Mutating a minibinder against a bacterial pyrimidine/purine nucleoside phosphorylase

A tyrosine on a beta strand, with a leucine and an aspartate in the loop just beyond it, was the landmark of the site on this target, a bacterial pyrimidine/purine nucleoside phosphorylase. The site also offered two phenylalanines, several charged side chains and exposed loop backbone. The binder was a 71-residue protein that met this surface with two helices. All structures and binding effects described here were predicted by computation, and none was measured in a laboratory.

Target sequence: MAERIQGVDVAMLGNIYLDGKVQSRSVFFADGSRKTLGVMLPGEYFFDVGDREVMEITAGAFEVQLPGETAWKPFPAGTSFELPPNTKYGIRCAEISQYLCSYYK

Starting binder sequence: ESERERRRKLRNRLQLATMSAEDRLYSIHSDLVEDAKKKGDEASKRAAKSFLKAILSFQRGARRAVAALAQ

The predicted pose of the binder on its target:
């Protein structure tokens, strides 16, 4: 498994939310696109989505309440899901879990 | 509700609003970088670079506001 992103600028300032329970690091590709490498502590969170996102689970496991749905679906490491633009979703984990978020127009 | 809980709720609102704003700002920055690559002129490159600096400044200010509400 090639577990490194290559050829990117890394933001020195981390993205810190909810008193540290959700943290991420922005990386920027030459074409101007951004991805974030994130960590979530155990908890249940609800976020707004701007641009379309693809969430790839890199460690641990999440349950996700996708936009417009009431059920929580499991997404363990190695799985992914898409979030439509301008929506809201829930996400939770019982153990420290990690992801790569990609943003698309 | 207690003052501590009121402050915590306000910090959370600020952090979530900041996250939403960052997504929008970085989306615009991505467009500026793409434009600079297509045009190749110095003005377009300066615009992308200047806007990124503005985003980073915004993030630092928001972080300071959160820290002040944690005192």
């Amino acid at each position: 498994m090639a577990e490194r992103i290559q050829g990117v600028d890394v933001a020195m300032l981390g993205n810190i939310y909810l008193d540290g329970k959700v943290q991420s690091r922005s990386v920027f590709f030459a074409d101007g696109s951004r991805k974030t490498l994130g960590v979530m502590l155990p908890g249940e969170y609800f976020f707004d989505v701007g641009d379309r996102e693809v969430m790839e689970i890199t460690a641990g496991a999440f349950e996700v309440q996708l936009p417009g749905e009431t059920a929580w679906k499991p997404f363990p490491a190695g799985t992914s899901f898409e979030l439509p633009p301008n929506t809201k979703y829930g996400i939770r984990c019982a153990e420290i879990s990690q992801y790569l978020c990609s943003y698309y127009k | 509700e207690s003052e501590r809980e009121r402050r915590r709720k306000l910090r959370n609102r600020l952090q979530l609003a900041t996250m939403s704003a960052e997504d929008r700002l970085y989306s615009i920055h991505s467009d500026l970088v793409e434009d600079a690559k297509k045009k190749g002129d110095e003005a377009s490159k300066r615009a992308a670079k200047s806007f990124l600096k503005a985003i980073l400044s915004f993030q630092r200010g928001a972080r300071r506001a959160v820290a002040a509400l944690a005192q």

In the starting model, the binder's first helix ran from the target's Tyr17, Leu18 and Asp19, past Phe47 and Phe28, to the loop holding Asp31 and Gly32. Its second helix touched the target's Leu13, Gly14 and Asn15. Each mutant was made from the running best and compared with it, and every mutation was in the binder.

1. The first mutant had proline in place of Ser30, a first-helix residue that hydrogen-bonded to the backbone of the target's Gly32. Predicted affinity was much lower, and the starting design remained the running best. The mutant could not be placed on the target with confidence. Proline lacks both serine's hydroxyl and the amide hydrogen that a helix uses, so it probably cost the bond and distorted the helix too.

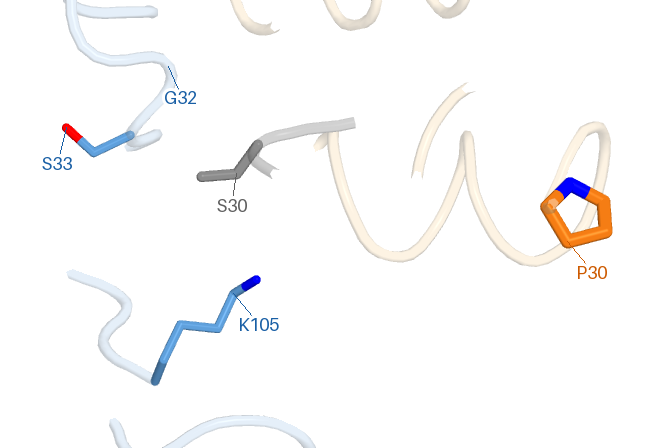
Proline (orange) in place of Ser30 (gray), laid onto the earlier design's pose, with the target's Gly32, Ser33 and Lys105 in blue. These views use one predicted model apiece and draw its polar contacts as dashes; the discussion ignores those that don't recur across predictions.

2. Aspartate was put in place of Tyr26, whose ring reached from the first helix to lie against the target's Phe28 and Arg34. Predicted affinity fell sharply, and no reliable bound arrangement emerged. Although aspartate can pair with arginine, such a short, charged group was probably a poor substitute for a broad ring beside a phenylalanine.

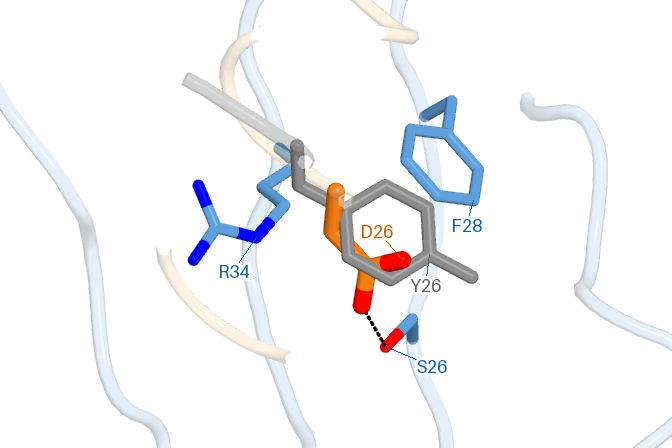
Aspartate in place of Tyr26, with the target's Ser26, Phe28 and Arg34.

3. Two first-helix mutations came together: isoleucine in place of Leu16, which rested on the target's Leu18 and Phe47, and aspartate in place of Ser20, which grazed the target's Asp48. The pair lowered predicted affinity and left the binding geometry uncertain. Isoleucine's branch near the backbone may have fitted badly, or the two aspartates may have repelled each other. This mutant alone could not separate those possibilities.

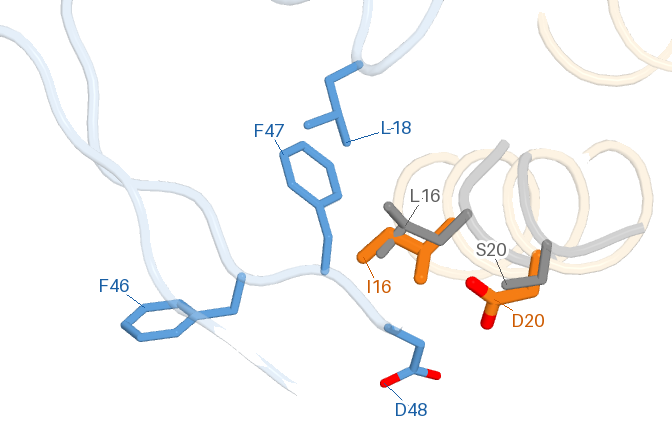
Isoleucine in place of Leu16 and aspartate in place of Ser20, with the target's Leu18, Phe46, Phe47 and Asp48.

4. The second helix received glutamate in place of Ala43 and glutamine in place of Arg63. The alanine had no consistent partner, while the arginine lay against the target's Leu13 and hydrogen-bonded to the backbone of Gly14. Predicted affinity was higher, and this mutant became the running best. Gln63 kept both contacts, so neither required a positive charge, and Glu43 found no steady partner. The binder's Leu52 and Arg60 settled against the target's Phe28 and Leu13, respectively, while its Asp23 lost a salt bridge to the target's Arg34. Closer packing of the second helix may have helped, but neither mutation could be credited alone.

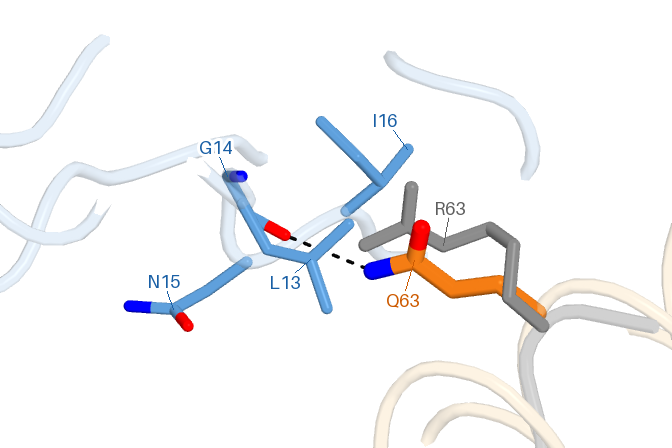
Glutamine in place of Arg63, with the target's Leu13, Gly14, Asn15 and Ile16.

5. Alanine went in place of Leu52, the second-helix residue now touching the target's Phe28. Predicted affinity was essentially unchanged, and leucine was retained. Alanine made no lasting contact, but other interactions shifted: the binder's Asp23 regained its salt bridge, its Gln15 bonded to the backbone of the target's Ile16, and its Leu56 took over from Arg60 against the target's Leu13. Either the lost packing was worth little or these shifts made up for it.

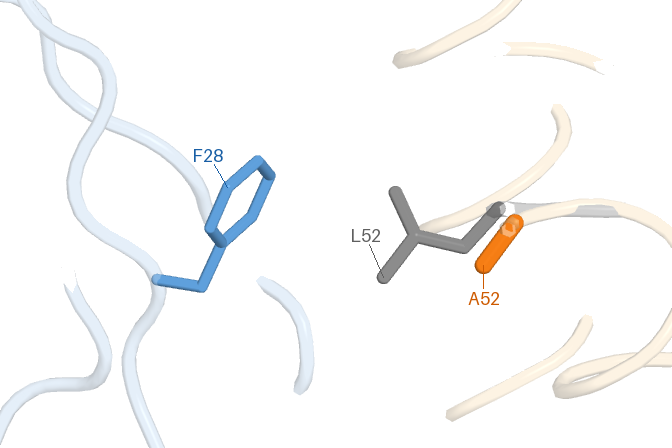
Alanine in place of Leu52, with the target's Phe28.

6. This mutant combined phenylalanine in place of Tyr26, the ring against the target's Phe28 and Arg34, with valine in place of Arg60, which leaned on the target's Leu13. Its predicted affinity was lower. Phe26 kept both partners, whereas Val60 hardly reached Leu13. The binder's Gln15 also traded packing against the target's Leu18 for a backbone bond to Ile16, and the Asp23 salt bridge returned. The missing hydroxyl, the shorter side chain at position 60, or both could have been responsible.

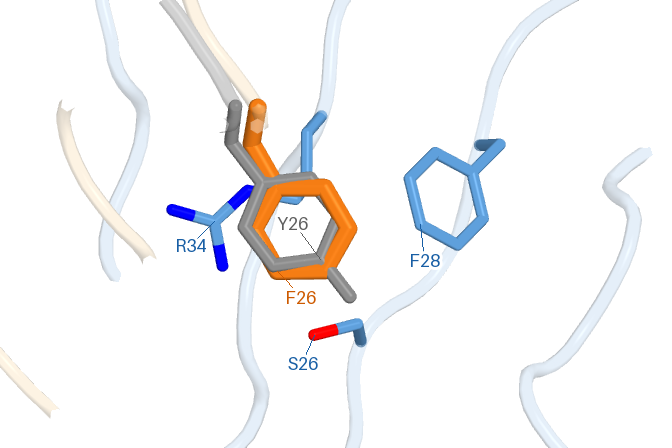
Phenylalanine in place of Tyr26, with the target's Ser26, Phe28 and Arg34.

7. Glutamate in place of Gln15 was paired with histidine in place of Glu22, both in the first helix. Gln15 had lain against the target's Tyr17 and Leu18 and bonded to the backbone of Leu18 and Asp19, while Glu22 had touched and hydrogen-bonded to Tyr17. The result was a far lower predicted affinity. Glu15 kept the Tyr17 packing and the Leu18 bond but brought its charge near Asp19, and His22 bonded to the target's Asn15 instead of Tyr17. The binder's Asn12 and Leu16 lost their packing, which new second-helix contacts apparently could not offset. Either mutation might have caused the disturbance.

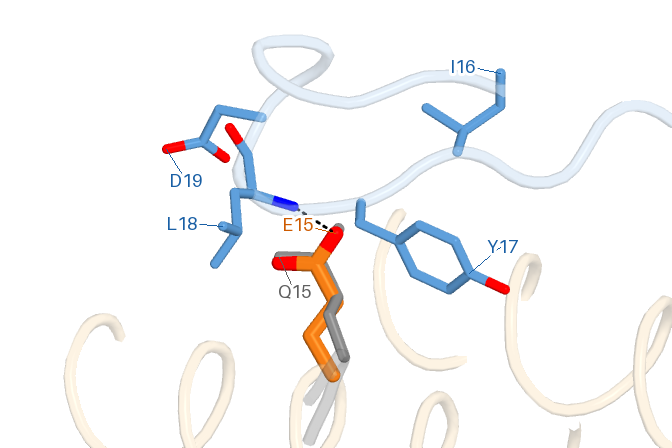
Glutamate in place of Gln15, with the target's Ile16, Tyr17, Leu18 and Asp19.

8. Next came tryptophan in place of Leu16 and phenylalanine in place of Ser27. The leucine sat on the target's Leu18 and Phe47, and the serine, farther along the first helix, hydrogen-bonded to the target's Asp51 and Lys105. Predicted affinity dropped steeply, with no trustworthy model of the complex. Either ring may have been too bulky for its space, and phenylalanine could not supply serine's side-chain hydrogen bonds.

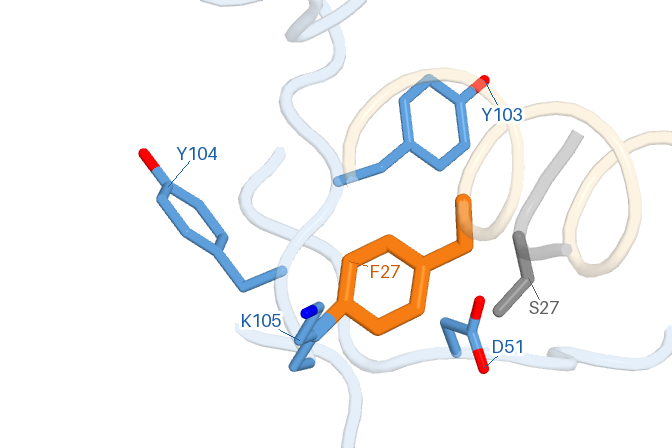
Phenylalanine in place of Ser27, with the target's Asp51, Tyr103, Tyr104 and Lys105.

9. Threonine was tried in place of Val33, a first-helix residue resting on the target's Gly32. Predicted affinity came out lower. Threonine, nearly the same shape, still touched Gly32, although the binder's distant Asn12 lost contact with the target's Leu18. Exchanging a methyl for a hydroxyl may have placed a polar group where it had no hydrogen-bond partner.

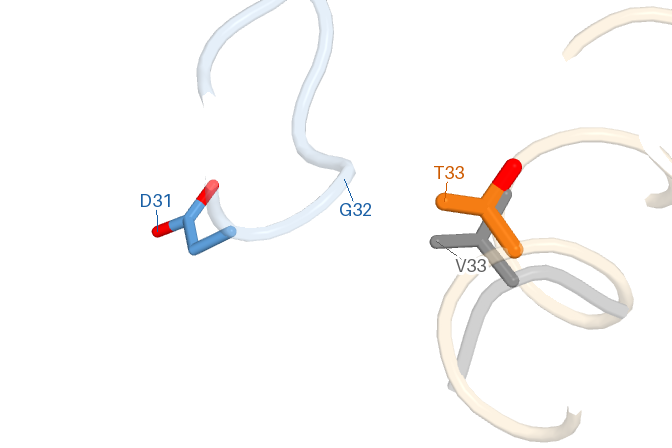
Threonine in place of Val33, with the target's Asp31 and Gly32.

10. Lysine stood in place of Gln59, which hydrogen-bonded from the second helix to the target's Asn15. This mutation lowered predicted affinity. Lysine kept a bond to Asn15 and added packing against the target's Leu13, and the binder's Asp23 recovered its salt bridge, while its Glu22 stopped packing against the target's Tyr17. These mixed changes did not clearly explain the result.

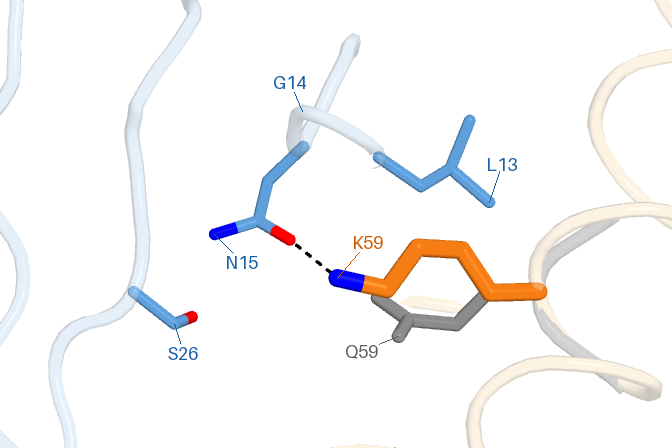
Lysine in place of Gln59, with the target's Leu13, Gly14, Asn15 and Ser26.

11. Valine was put in place of Met19, which extended from the first helix to the rings of the target's Tyr17 and Phe47. Predicted affinity was much lower. Valine reached only Tyr17, and the binder's Leu16 came away from the target's Leu18. Despite contacts gained by the binder's Asp23 and Gln63, the interface seemed to depend on a long, flexible, nonpolar side chain spanning both rings.

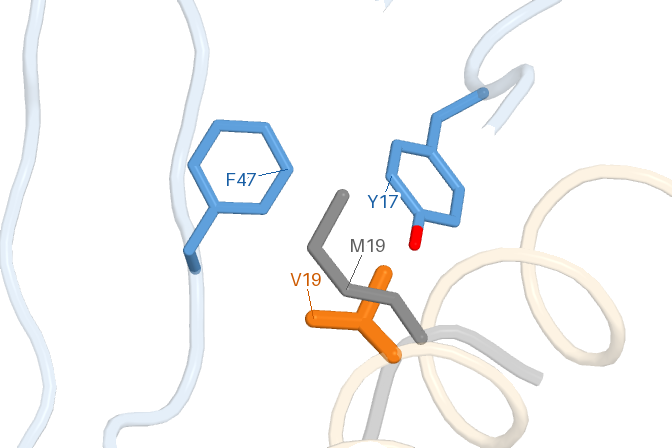
Valine in place of Met19, with the target's Tyr17 and Phe47.

12. This mutant carried aspartate in place of Asn12, which touched the target's Leu18 from the first helix, and glutamate in place of Leu56, which brushed the target's Leu13 from the second. Predicted affinity rose, and both mutations entered the running best. Asp12 still lay against Leu18, now near the like charge of the target's Asp19, and Glu56 remained at the fringe. The contacts explained neither the gain nor which mutation produced it.

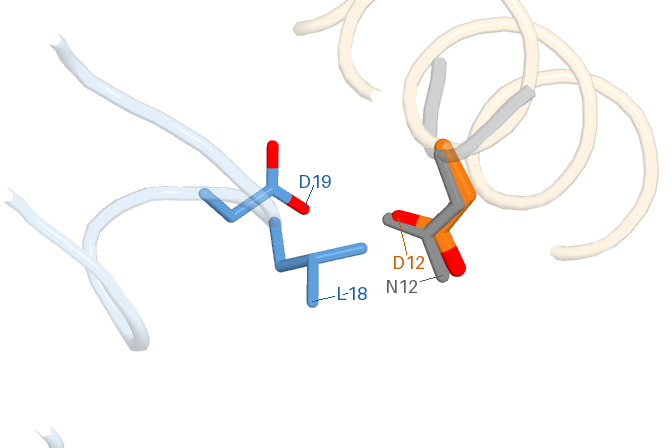
Aspartate in place of Asn12, with the target's Leu18 and Asp19.

13. Aspartate in place of Ser20, which only skimmed the target's Asp48, was now tested alone. Predicted affinity stayed about the same, so the running best kept serine. Asp20 sat near the negative charge of Asp48 at no evident cost. That pointed to isoleucine as the likelier problem in the third mutant, although the surrounding sequence had since changed.

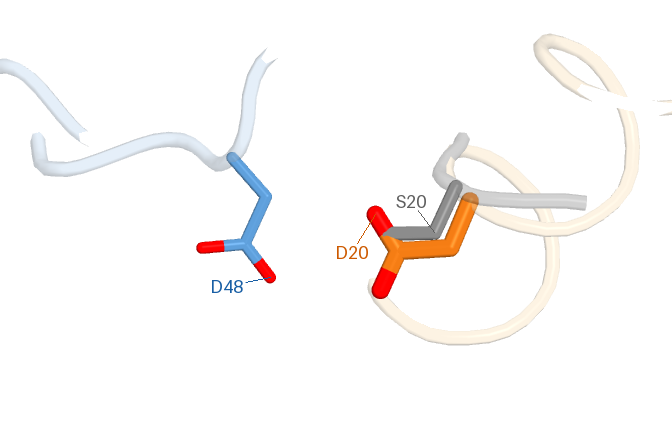
Aspartate in place of Ser20, with the target's Asp48.

14. Tyrosine went in place of Asp23, a first-helix residue that in the running best lay near the like charge of the target's Glu53. Lower predicted affinity followed. Tyr23 packed against the target's Asp48, and the binder's His29 reached the target's Phe28, but its Asp12 and Gln15 lost their packing against the target's Leu18 and Tyr17, respectively. The large ring may have shifted the helix, costing more than was saved by removing an apparent repulsion.

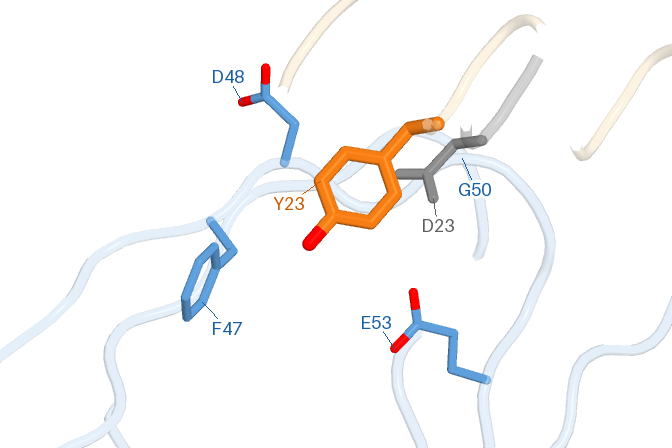
Tyrosine in place of Asp23, with the target's Phe47, Asp48, Gly50 and Glu53.

15. Glutamine was introduced in place of Leu16, which covered the target's Leu18 and Phe47. Predicted affinity declined. Glutamine made only glancing contact with Leu18 and left Phe47, and the binder's Asp12 and Gln15 lost the same packing as in the previous mutant. A polar amide probably suited this oily patch poorly. The isoleucine and tryptophan mutants suggested that shape mattered too, though each carried a second mutation.

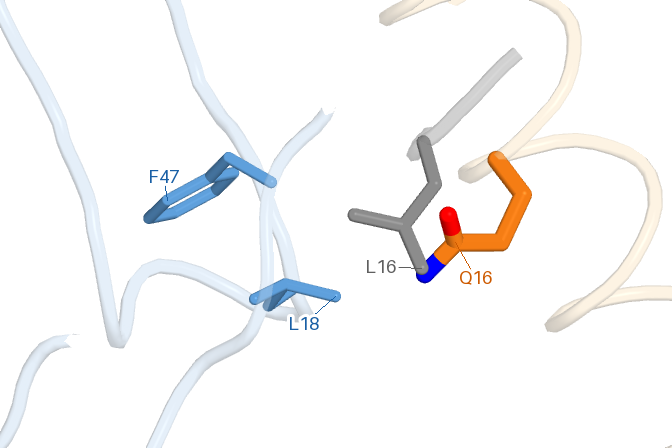
Glutamine in place of Leu16, with the target's Leu18 and Phe47.

16. The next mutation put methionine in place of Glu22, which both touched and hydrogen-bonded to the target's Tyr17. Predicted affinity was lower than that of the running best. Methionine left Tyr17 and merely grazed the target's Arg34, while the binder's Gln59 gained contacts with the target's Leu13 and Gly14. Histidine here had also abandoned the tyrosine, suggesting that glutamate's hold on it was valuable.

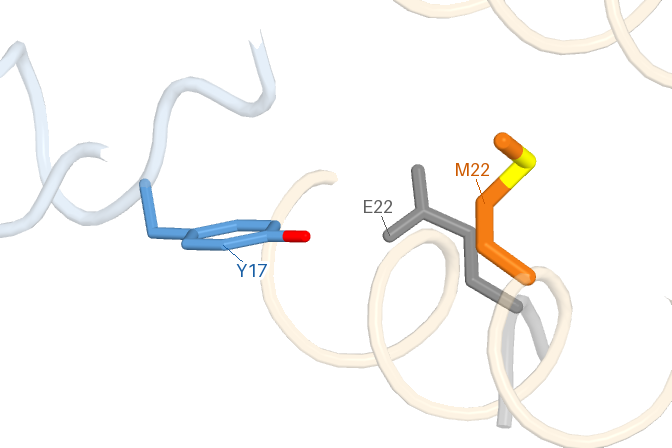
Methionine in place of Glu22, with the target's Tyr17.

17. Asparagine was tried in place of Lys37, which lay late in the first helix and scarcely met the target's Asp31. Predicted affinity was higher, making this the running best. Asn37 hydrogen-bonded to the backbone of the target's Ala30. The binder also gained a bond from Ser30 to the target's Gly32 backbone, packing from His29 to the target's Phe28, and the salt bridge from Asp23 to the target's Arg34. The short amide may have seated this end of the helix more snugly against the loop.

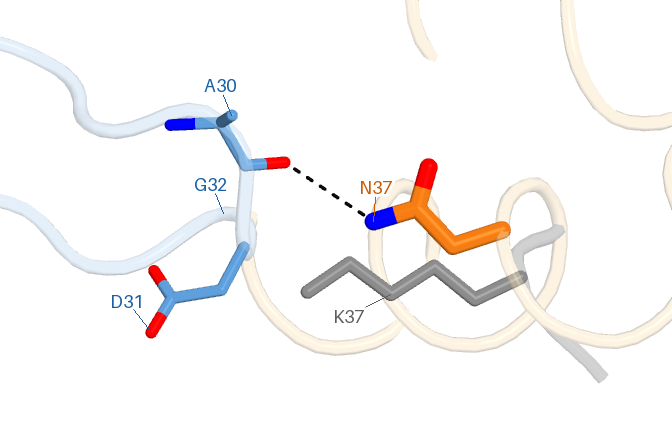
Asparagine in place of Lys37, with the target's Ala30, Asp31 and Gly32.

18. Aspartate was put in place of Gln15, which lay against the target's Tyr17 and Leu18 and bonded to the Leu18 backbone. Predicted affinity increased, and the mutation was kept. Asp15 preserved the Tyr17 packing and the backbone bond, and the binder's Ser20 gained a hydrogen bond to the target's Asp48. Unlike the glutamate tried earlier alongside histidine, aspartate showed no close approach to the charge of the target's Asp19, perhaps because it is one carbon shorter.

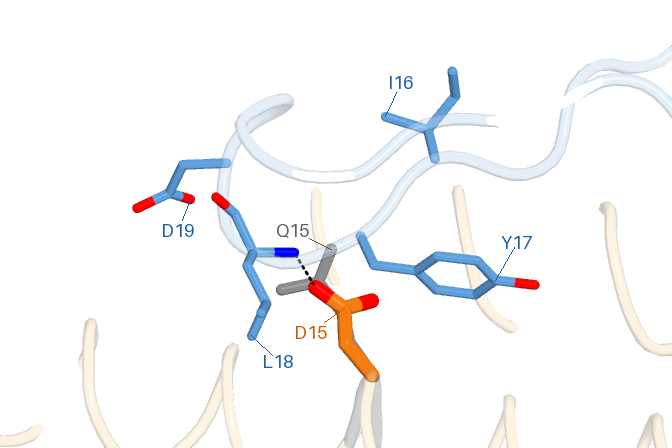
Aspartate in place of Gln15, with the target's Ile16, Tyr17, Leu18 and Asp19.

That last mutant was the best design overall, with a confidently modelled interface and a much higher predicted affinity than the start. Its new residues were Asp12, Asp15, Asn37, Glu43, Glu56 and Gln63.

Final binder sequence: ESERERRRKLRDRLDLATMSAEDRLYSIHSDLVEDANKKGDEESKRAAKSFLKAIESFQRGAQRAVAALAQ

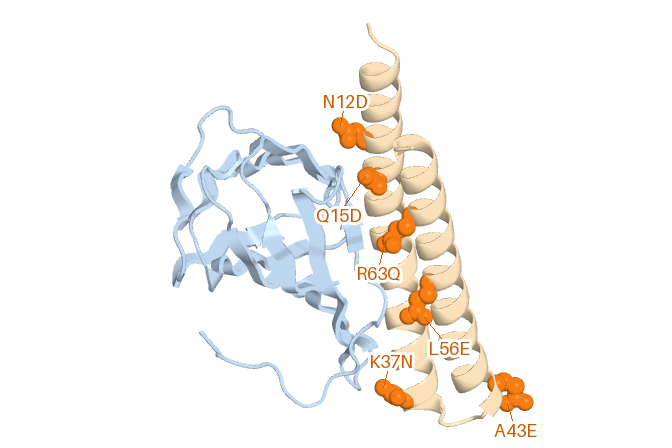
The whole final complex, with the target in pale blue, the binder in pale orange and the side chains that differ from the start as orange spheres.

The predictions favored a binder whose first helix carried the interface on three packing residues: leucine at 16 against the target's Leu18 and Phe47, a long methionine at 19 across Tyr17 and Phe47, and tyrosine at 26 against Phe28 and Arg34. Around them, they favored glutamate at 22 for the target's Tyr17, aspartate at 23 near Arg34, and nonpolar valine at 33 over Gly32. Short polar side chains suited the target's loops, with aspartate at 15, serine at 30 and asparagine at 37 bonding to backbone, and serine at 27 meeting the target's Asp51 and Lys105. On the second helix, glutamine was preferred to lysine at 59 and was sufficient at 63. The binder's Arg11 and Asp31 formed salt bridges with the target's Asp19 and Lys105, but were never varied.

The predictions argued against proline within the first helix, against shortening the packing residues or making them polar, and against giving up the hydrogen bond to the target's Tyr17. A large ring was disfavored at binder position 23 and, less certainly, at 16 and 27. Nearby like charges were sometimes tolerated, and new contacts elsewhere did not rescue predicted affinity once the central packing was lost.